# Minibinder variants against a Nitrososphaerota archaeon uracil phosphoribosyltransferase

Target, uracil phosphoribosyltransferase: MASPRITIVKHPMALEQLTLARDRRSDQVIFRKAIFRLGRILAYEFLRTLETKEVQVETPLEKSRGEKIMGNDKVVIVMILRASIPFVEGMYKMLPMARTGIISAWRGEPPDFSIEVSYAKIPTIHEDDIVIIADPMLATGHTLVEVANRVMARGKPKRLVFFSVISARQGINYVRGVYPNAEFYTCAIDRKLNEKGYIVPGLGDAGDRAFGPPY

Starting minibinder: GLLFIFFQVDEKKIDLVGKAESREEFEEGAEKLLKQGAYKLKVGDNLYVFVLDGKALIVSVKEQ

A model of the two together, with the target as the first chain:
């Protein structure tokens, strides 16, 4: 079964938590909890793409048929600091076996807007691994392509997957232009990017919403 | 033994800001960060992330 290239998650809980994340009145605690829950929900939805195998278990009364997920130990989550921290923590609830890479990447100043990386620790990527790059905001896609390039330098995974809370169509298209087989999971695709590259209506700066401004 | 290396990470740079030379010393420091309101995430056996006052702190664990 081929997975859809773009999955928009519309579960009622996801819709409610997204609303809380968007709401400017949500404080840091409410915002972080919403992002955490959305990470858990997206990971749950992603798990639909994995197969199970039949196993036998003993209940307190008798032997029974059971199922075991195949491949969940092949998942590598790449966390982009700072904004993705609560998002990835939520994903761990559904993907506890996942290995994790960490990267800090930021967009440089005009005119070139190059992506700069101040820290990266990404595990070796094996051919049967599934890499999930997690960023609550898929805006222009430039940061995600740079992160994906660094993943590919560590090995070529079986699947390259992007998780976001809110995406812009422009950013999805940009990433697909470089990685045409990339898969996307998101809670919403918003109308546009503004002139600063922010998603509109969006939710603002996810890192600042979660943790306050760093300065 | 274990060495815990503390890096503060922001948009433009990474600074080495401290170290702990035992798990006991690390746990004491981590508890103080949590009391100050830090957000903590353990990333496997060899890496921790804290966020305090909007700034990420990465703790890398190495064998000595």
């Amino acid at each position: 079964m081929a997975s859809p290239r773009i999955t928009i998650v519309k579960h009622p809980m996801a819709l409610e938590q997204l609303t809380l994340a968007r709401d400017r009145r949500s404080d840091q605690v409410i915002f972080r909890k919403a992002i955490f829950r959305l990470g858990r929900i997206l990971a749950y939805e992603f798990l639909r793409t994995l197969e199970t195998k039949e196993v036998q278990v003993e209940t307190p009364l008798e032997k029974s048929r059971g199922e075991k997920i195949m491949g969940n130990d092949k998942v590598v989550i790449v966390m982009i600091l700072r904004a993705s921290i609560p998002f990835v923590e939520g994903m761990y609830k559904m993907l506890p076996m996942a290995r994790t890479g960490i990267i800090s990447a930021w967009r440089g100043e005009p005119p070139d807007f190059s992506i700069e990386v101040s820290y990266a620790k990404i595990p070796t990527i094996h051919e049967d691994d599934i890499v999930i790059i997690a960023d609550p905001m898929l805006a222009t896609g430039h940061t995600l392509v740079e992160v994906a390039n660094r993943v590919m330098a560590r090995g070529k995974p079986k699947r390259l997957v992007f998780f976001s809370v809110i995406s812009a169509r422009q950013g999805i298209n940009y990433v697909r232009g470089v990685y045409p087989n990339a898969e996307f999971y998101t809670c919403a695709i918003d109308r546009k990017l503004n002139e600063k590259g922010y998603i509109v209506p969006g939710l603002g700066d996810a890192g600042d919403r979660a943790f306050g401004p760093p300065y | 033994g274990l060495l815990f290396i503390f890096f503060q990470v922001d948009e433009k740079k990474i600074d080495l800001v401290g170290k702990a030379e035992s798990r006991e010393e690390f746990e004491e420091g981590a508890e103080k960060l949590l009391k100050q309101g830090a957000y903590k995430l353990k990333v496997g056996d060899n890496l921790y992330v804290f966020v305090l006052d909007g700034k990420a702190l990465i703790v890398s664990v190495k064998e000595q």

All structures and outcomes described here are computed predictions, and none has been checked by experiment.

## V51S

The V51S candidate severely underperforms the starting design in silico. Binder V51, on strand 4, rests against target F211, whereas the serine variant cannot be reliably placed on the target. A small hydroxyl side chain is probably a poor substitute for a hydrophobic one beside this aromatic ring. The starting design remains the running best.

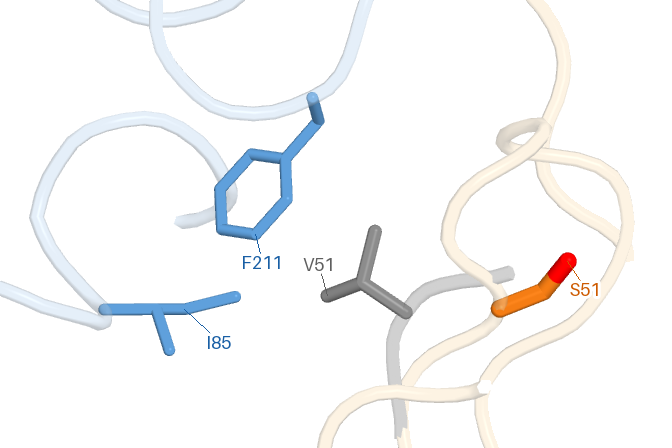
V51S near target I85 and F211, with the old side chain gray, the new one orange and target residues blue. Only one of the repeated predictions is pictured each time, with dashes for its possible hydrogen bonds; the description keeps to bonds found in a majority of the models.

## S60E

Predicted affinity rises with S60E. Serine on binder strand 5 only grazes target K121, but glutamate forms a salt bridge with it and a hydrogen bond to target Y119. The added reach and negative charge apparently outweigh the loss of a backbone hydrogen bond from binder E11 to target W106. This candidate becomes the running best.

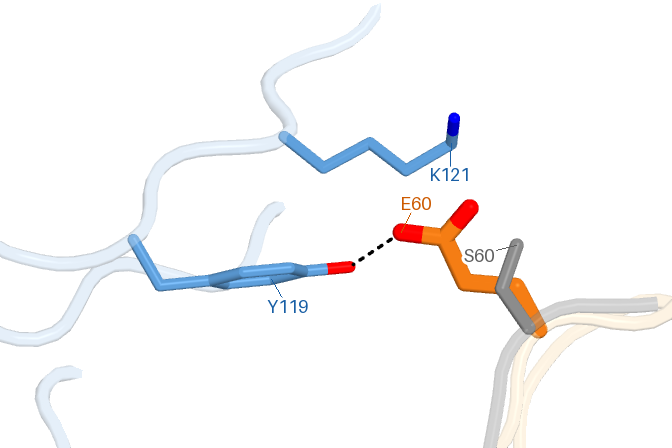
S60E with target Y119 and K121.

## K12Q/K13S

K12Q/K13S is predicted to be tolerated, with no real gain. Both binder loop lysines lie at the fringe of target S118. Q12 now leans on target W106, while S13 stays marginal. Neither positive charge seems essential, and the mutations are not kept.

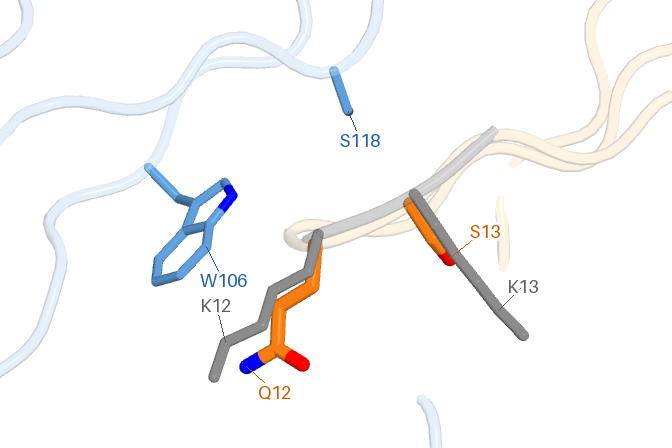
K12Q/K13S beside target W106 and S118.

## K12Q/E60Y

Pairing K12Q with E60Y is expected to hurt badly. No dependable binding arrangement emerges. Tyrosine removes the charge with which binder E60 pairs with target K121, which may matter, since K12Q is tolerated alongside K13S. Neither mutation is tested alone, however, and both are dropped.

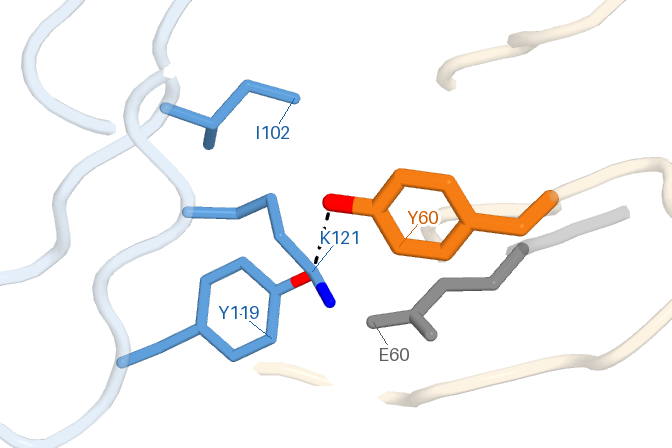
E60Y among target I102, Y119 and K121.

## I14T/I58V

The I14T/I58V candidate outperforms the running best in silico and replaces it. On binder strand 2, T14 trades isoleucine's contact with target Y119 for a hydrogen bond to the backbone of target S118. On strand 5, the smaller V58 keeps target Y119 but releases target L81, which binder V9 now meets. Binder Y39 also loses contact with target P86. The benefit could come from the new hydrogen bond, the repacking or both.

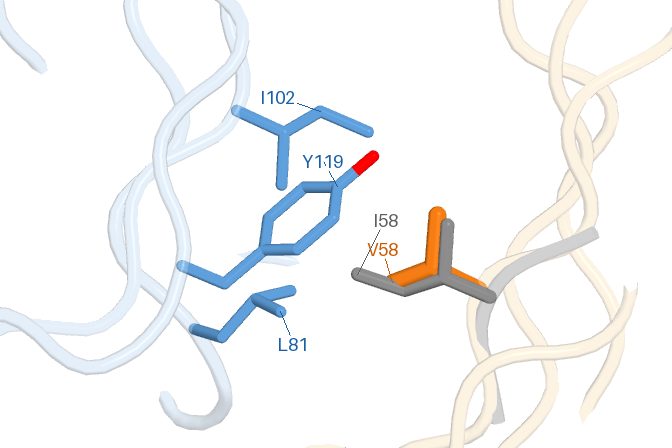
I58V with target L81, I102 and Y119.

## Y39W

Y39W is predicted to diminish binding. Tyrosine on binder strand 3 lies against target R32, I85 and F211 and hydrogen-bonds to target E89. Tryptophan keeps a bond to E89 and adds target P86, but gives up R32, while binder L41 and V49 both lose target I85. The larger ring may disturb its neighbors' packing, and Y39 stays.

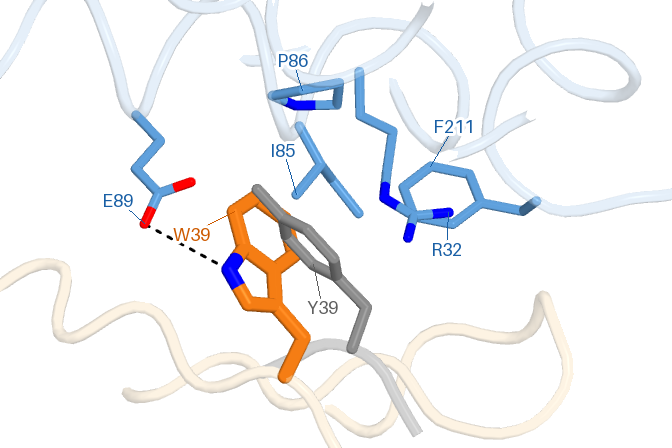
Y39W among target R32, I85, P86, E89 and F211.

## V49L

Predicted affinity is essentially unchanged by V49L. Valine on binder strand 4 contacts target I85, and leucine also reaches target M79, L81 and I102, while binder E60 loses its packing against target K121. This hydrophobic patch seems to accept a larger side chain without rewarding it. The running best keeps V49.

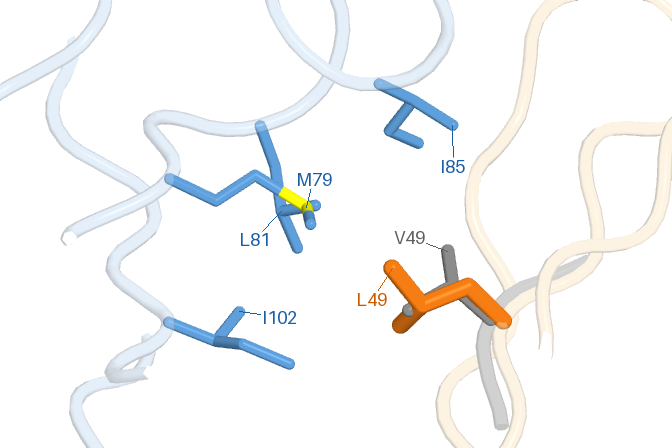
V49L with target M79, L81, I85 and I102.

## Y39S/V58L

Y39S/V58L is predicted to be highly damaging. Serine loses the tyrosine's packing and its hydrogen bond to target E89, leaving only a glancing contact with target R32. Binder L58 adds target L81, but binder L41, K55 and E60 lose packing against target I85, P214 and K121, respectively. Removing the aromatic ring is a plausible cause, although the two effects cannot be separated. Neither mutation is carried forward.

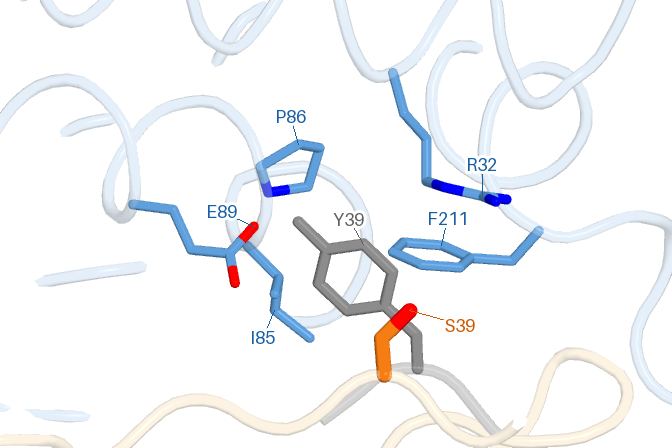
Y39S near target R32, I85, P86, E89 and F211.

## T14V

With T14V, predicted affinity falls. Valine sits against target S118 and Y119, and binder Y39 regains target P86, but the hydrogen bond to the S118 backbone disappears. Because valine and threonine are similar in shape, the comparison suggests that the hydroxyl matters here. T14 is retained.

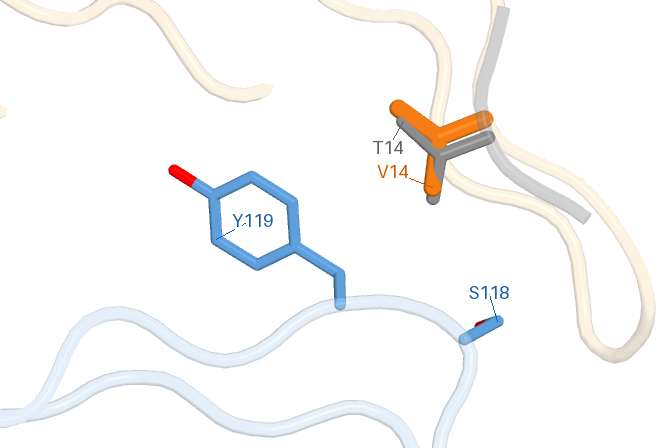
T14V beside target S118 and Y119.

## G54N

The G54N candidate underperforms in silico. Binder G54 lies in a loop and hydrogen-bonds through its backbone to target R82. Asparagine preserves that bond, adds others to target R82, D208 and the G212 backbone, and touches target P214. Meanwhile, binder V49 loses target I85 and binder K55 loses P214. A side chain here may shift the loop at a cost that the extra hydrogen bonds do not repay. Glycine stays.

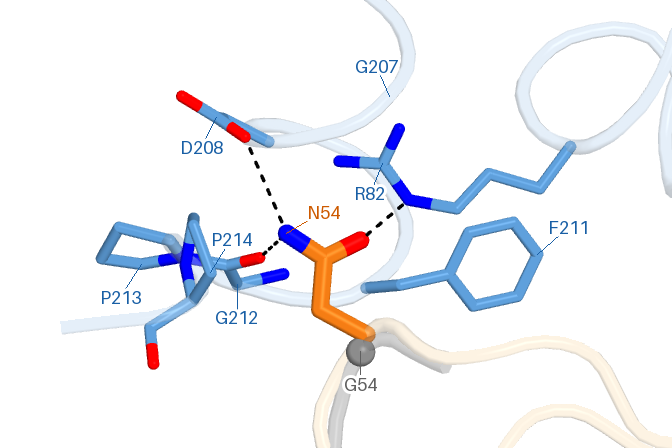
G54N with target R82, G207, D208 and F211 through P214.

## E11K

E11K is expected neither to help nor to hurt. Both side chains in this binder loop lie along target W106, and the lysine variant adds a backbone hydrogen bond to it. The contact appears indifferent to the sign of the charge, and the running best is unchanged.

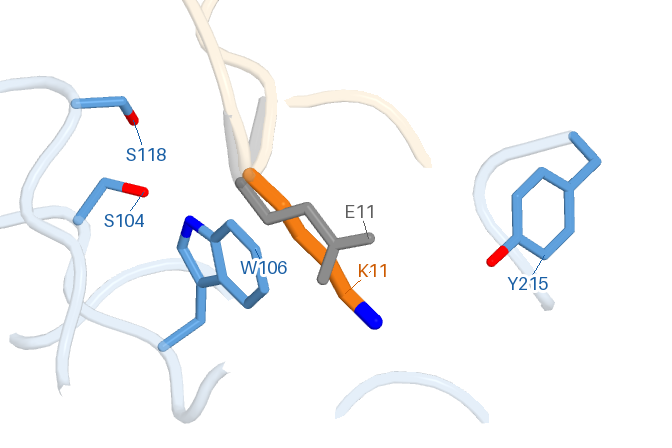
E11K near target S104, W106, S118 and Y215.

## A56E

Predicted affinity falls sharply with A56E. Alanine on binder strand 5 just brushes target L81. Glutamate makes only slight contact with target L81 and R82 and forms no salt bridge, while binder V9 and E60 lose packing against target L81 and K121, respectively. A larger, unpaired charged group is probably costly beside leucine, and the mutation is discarded.

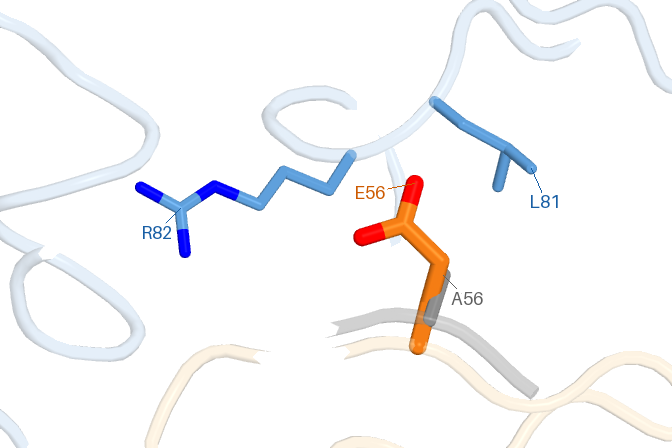
A56E beside target L81 and R82.

## G44S

G44S is predicted to boost binding and joins the running best. Neither glycine nor serine at this position on binder strand 3 touches the target consistently, so the contacts do not explain the gain. One possibility is that serine steadies the strand, since glycine generally has a low strand propensity.

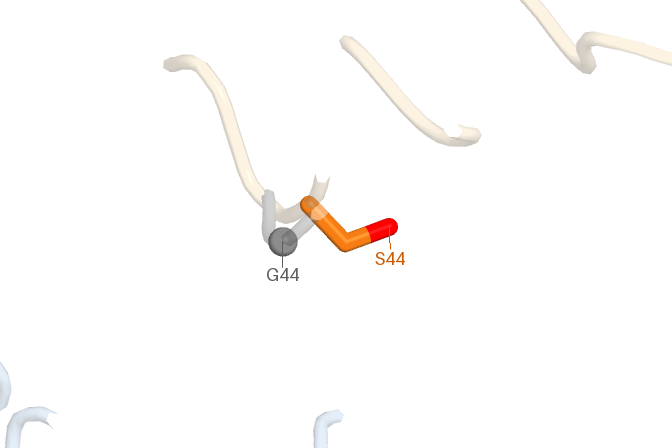
G44S, with no target residue close enough to be drawn.

## Y39V/E60N

The Y39V/E60N candidate underperforms by a wide margin in silico, and its position on the target is uncertain. It removes both the binder ring that meets target R32, I85, E89 and F211 and the carboxylate beside target Y119 and K121. Either loss or both could be responsible, and the running best stands.

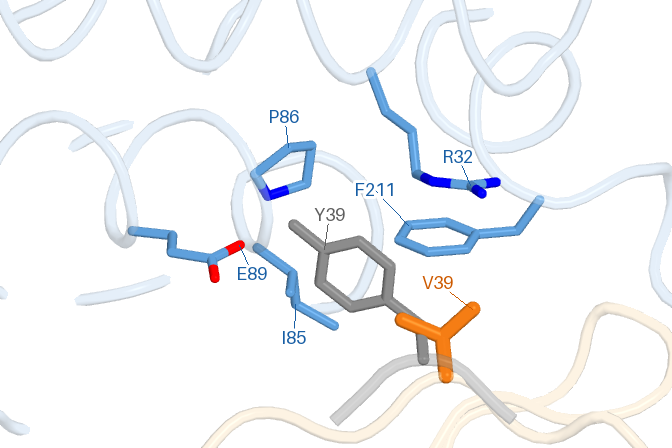
Y39V among target R32, I85, P86, E89 and F211.

## D10T/G54I

D10T/G54I is predicted to diminish binding greatly. Binder T10 keeps the loop's backbone hydrogen bond to target S118. Binder I54 contacts target P214 but loses the backbone bond to target R82, while binder V49 and K55 lose target I85 and P214, respectively. Those last losses echo G54N and suggest a similar loop disturbance, though a contribution from D10T cannot be excluded. Neither mutation is kept.

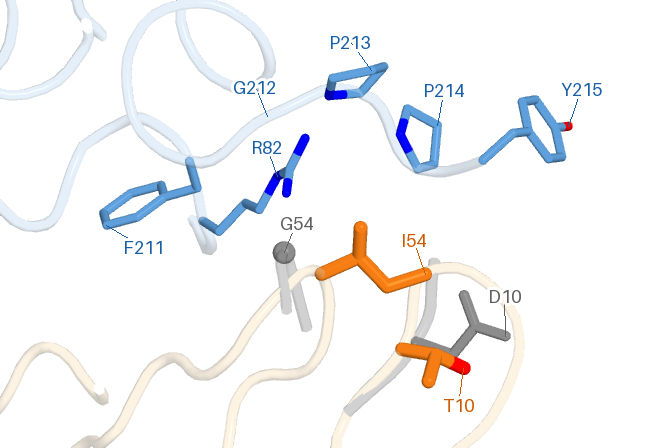
D10T/G54I with target R82 and F211 through Y215.

## I14T/G44S/I58V/S60E combined

The best design overall carries I14T/G44S/I58V/S60E. It far outperforms the starting design in silico, and its interface is modelled with confidence.

Final sequence: GLLFIFFQVDEKKTDLVGKAESREEFEEGAEKLLKQGAYKLKVSDNLYVFVLDGKALVVEVKEQ

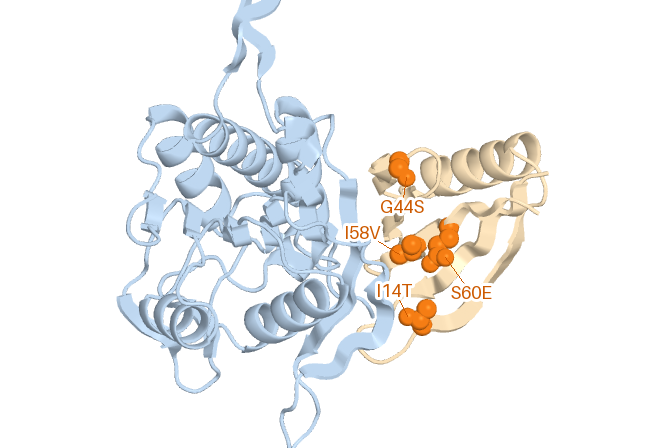
The whole final complex, with the target pale blue, the binder pale orange and side chains that differ from the start as orange spheres.

The predictions favor a binder that presents a largely hydrophobic sheet to this target. Binder Y39 covers target R32, I85 and F211 while hydrogen-bonding to target E89, and binder V51 supplies a nonpolar partner for F211. Binder L41 and V49 meet the patch around target I85, with leucine also tolerated at 49. Binder V9 and V58 lie against target Y119, and binder V43 and L47 against target T100 and I102. Positions 9, 41, 43 and 47 are not varied, so their roles rest on modelled contacts alone.

Around this surface, the predictions favor threonine at binder position 14, bonding to the target S118 backbone, and glutamate at 60, beside target Y119 and K121. The salt bridge first seen with K121 appears only as a packing contact in the final model. Glycine is preferred at binder position 54, next to target R82, and serine over glycine at 44. Binder loop positions 11 to 13 tolerate the charge changes tried.

The predictions disfavor serine at binder position 51, glutamate at 56, tryptophan at 39, valine at 14 and the side chains tried at 54. Paired mutations that shrink Y39 or replace E60 also fare poorly. Added contacts at one position are not enough to raise predicted affinity, particularly when packing is lost elsewhere.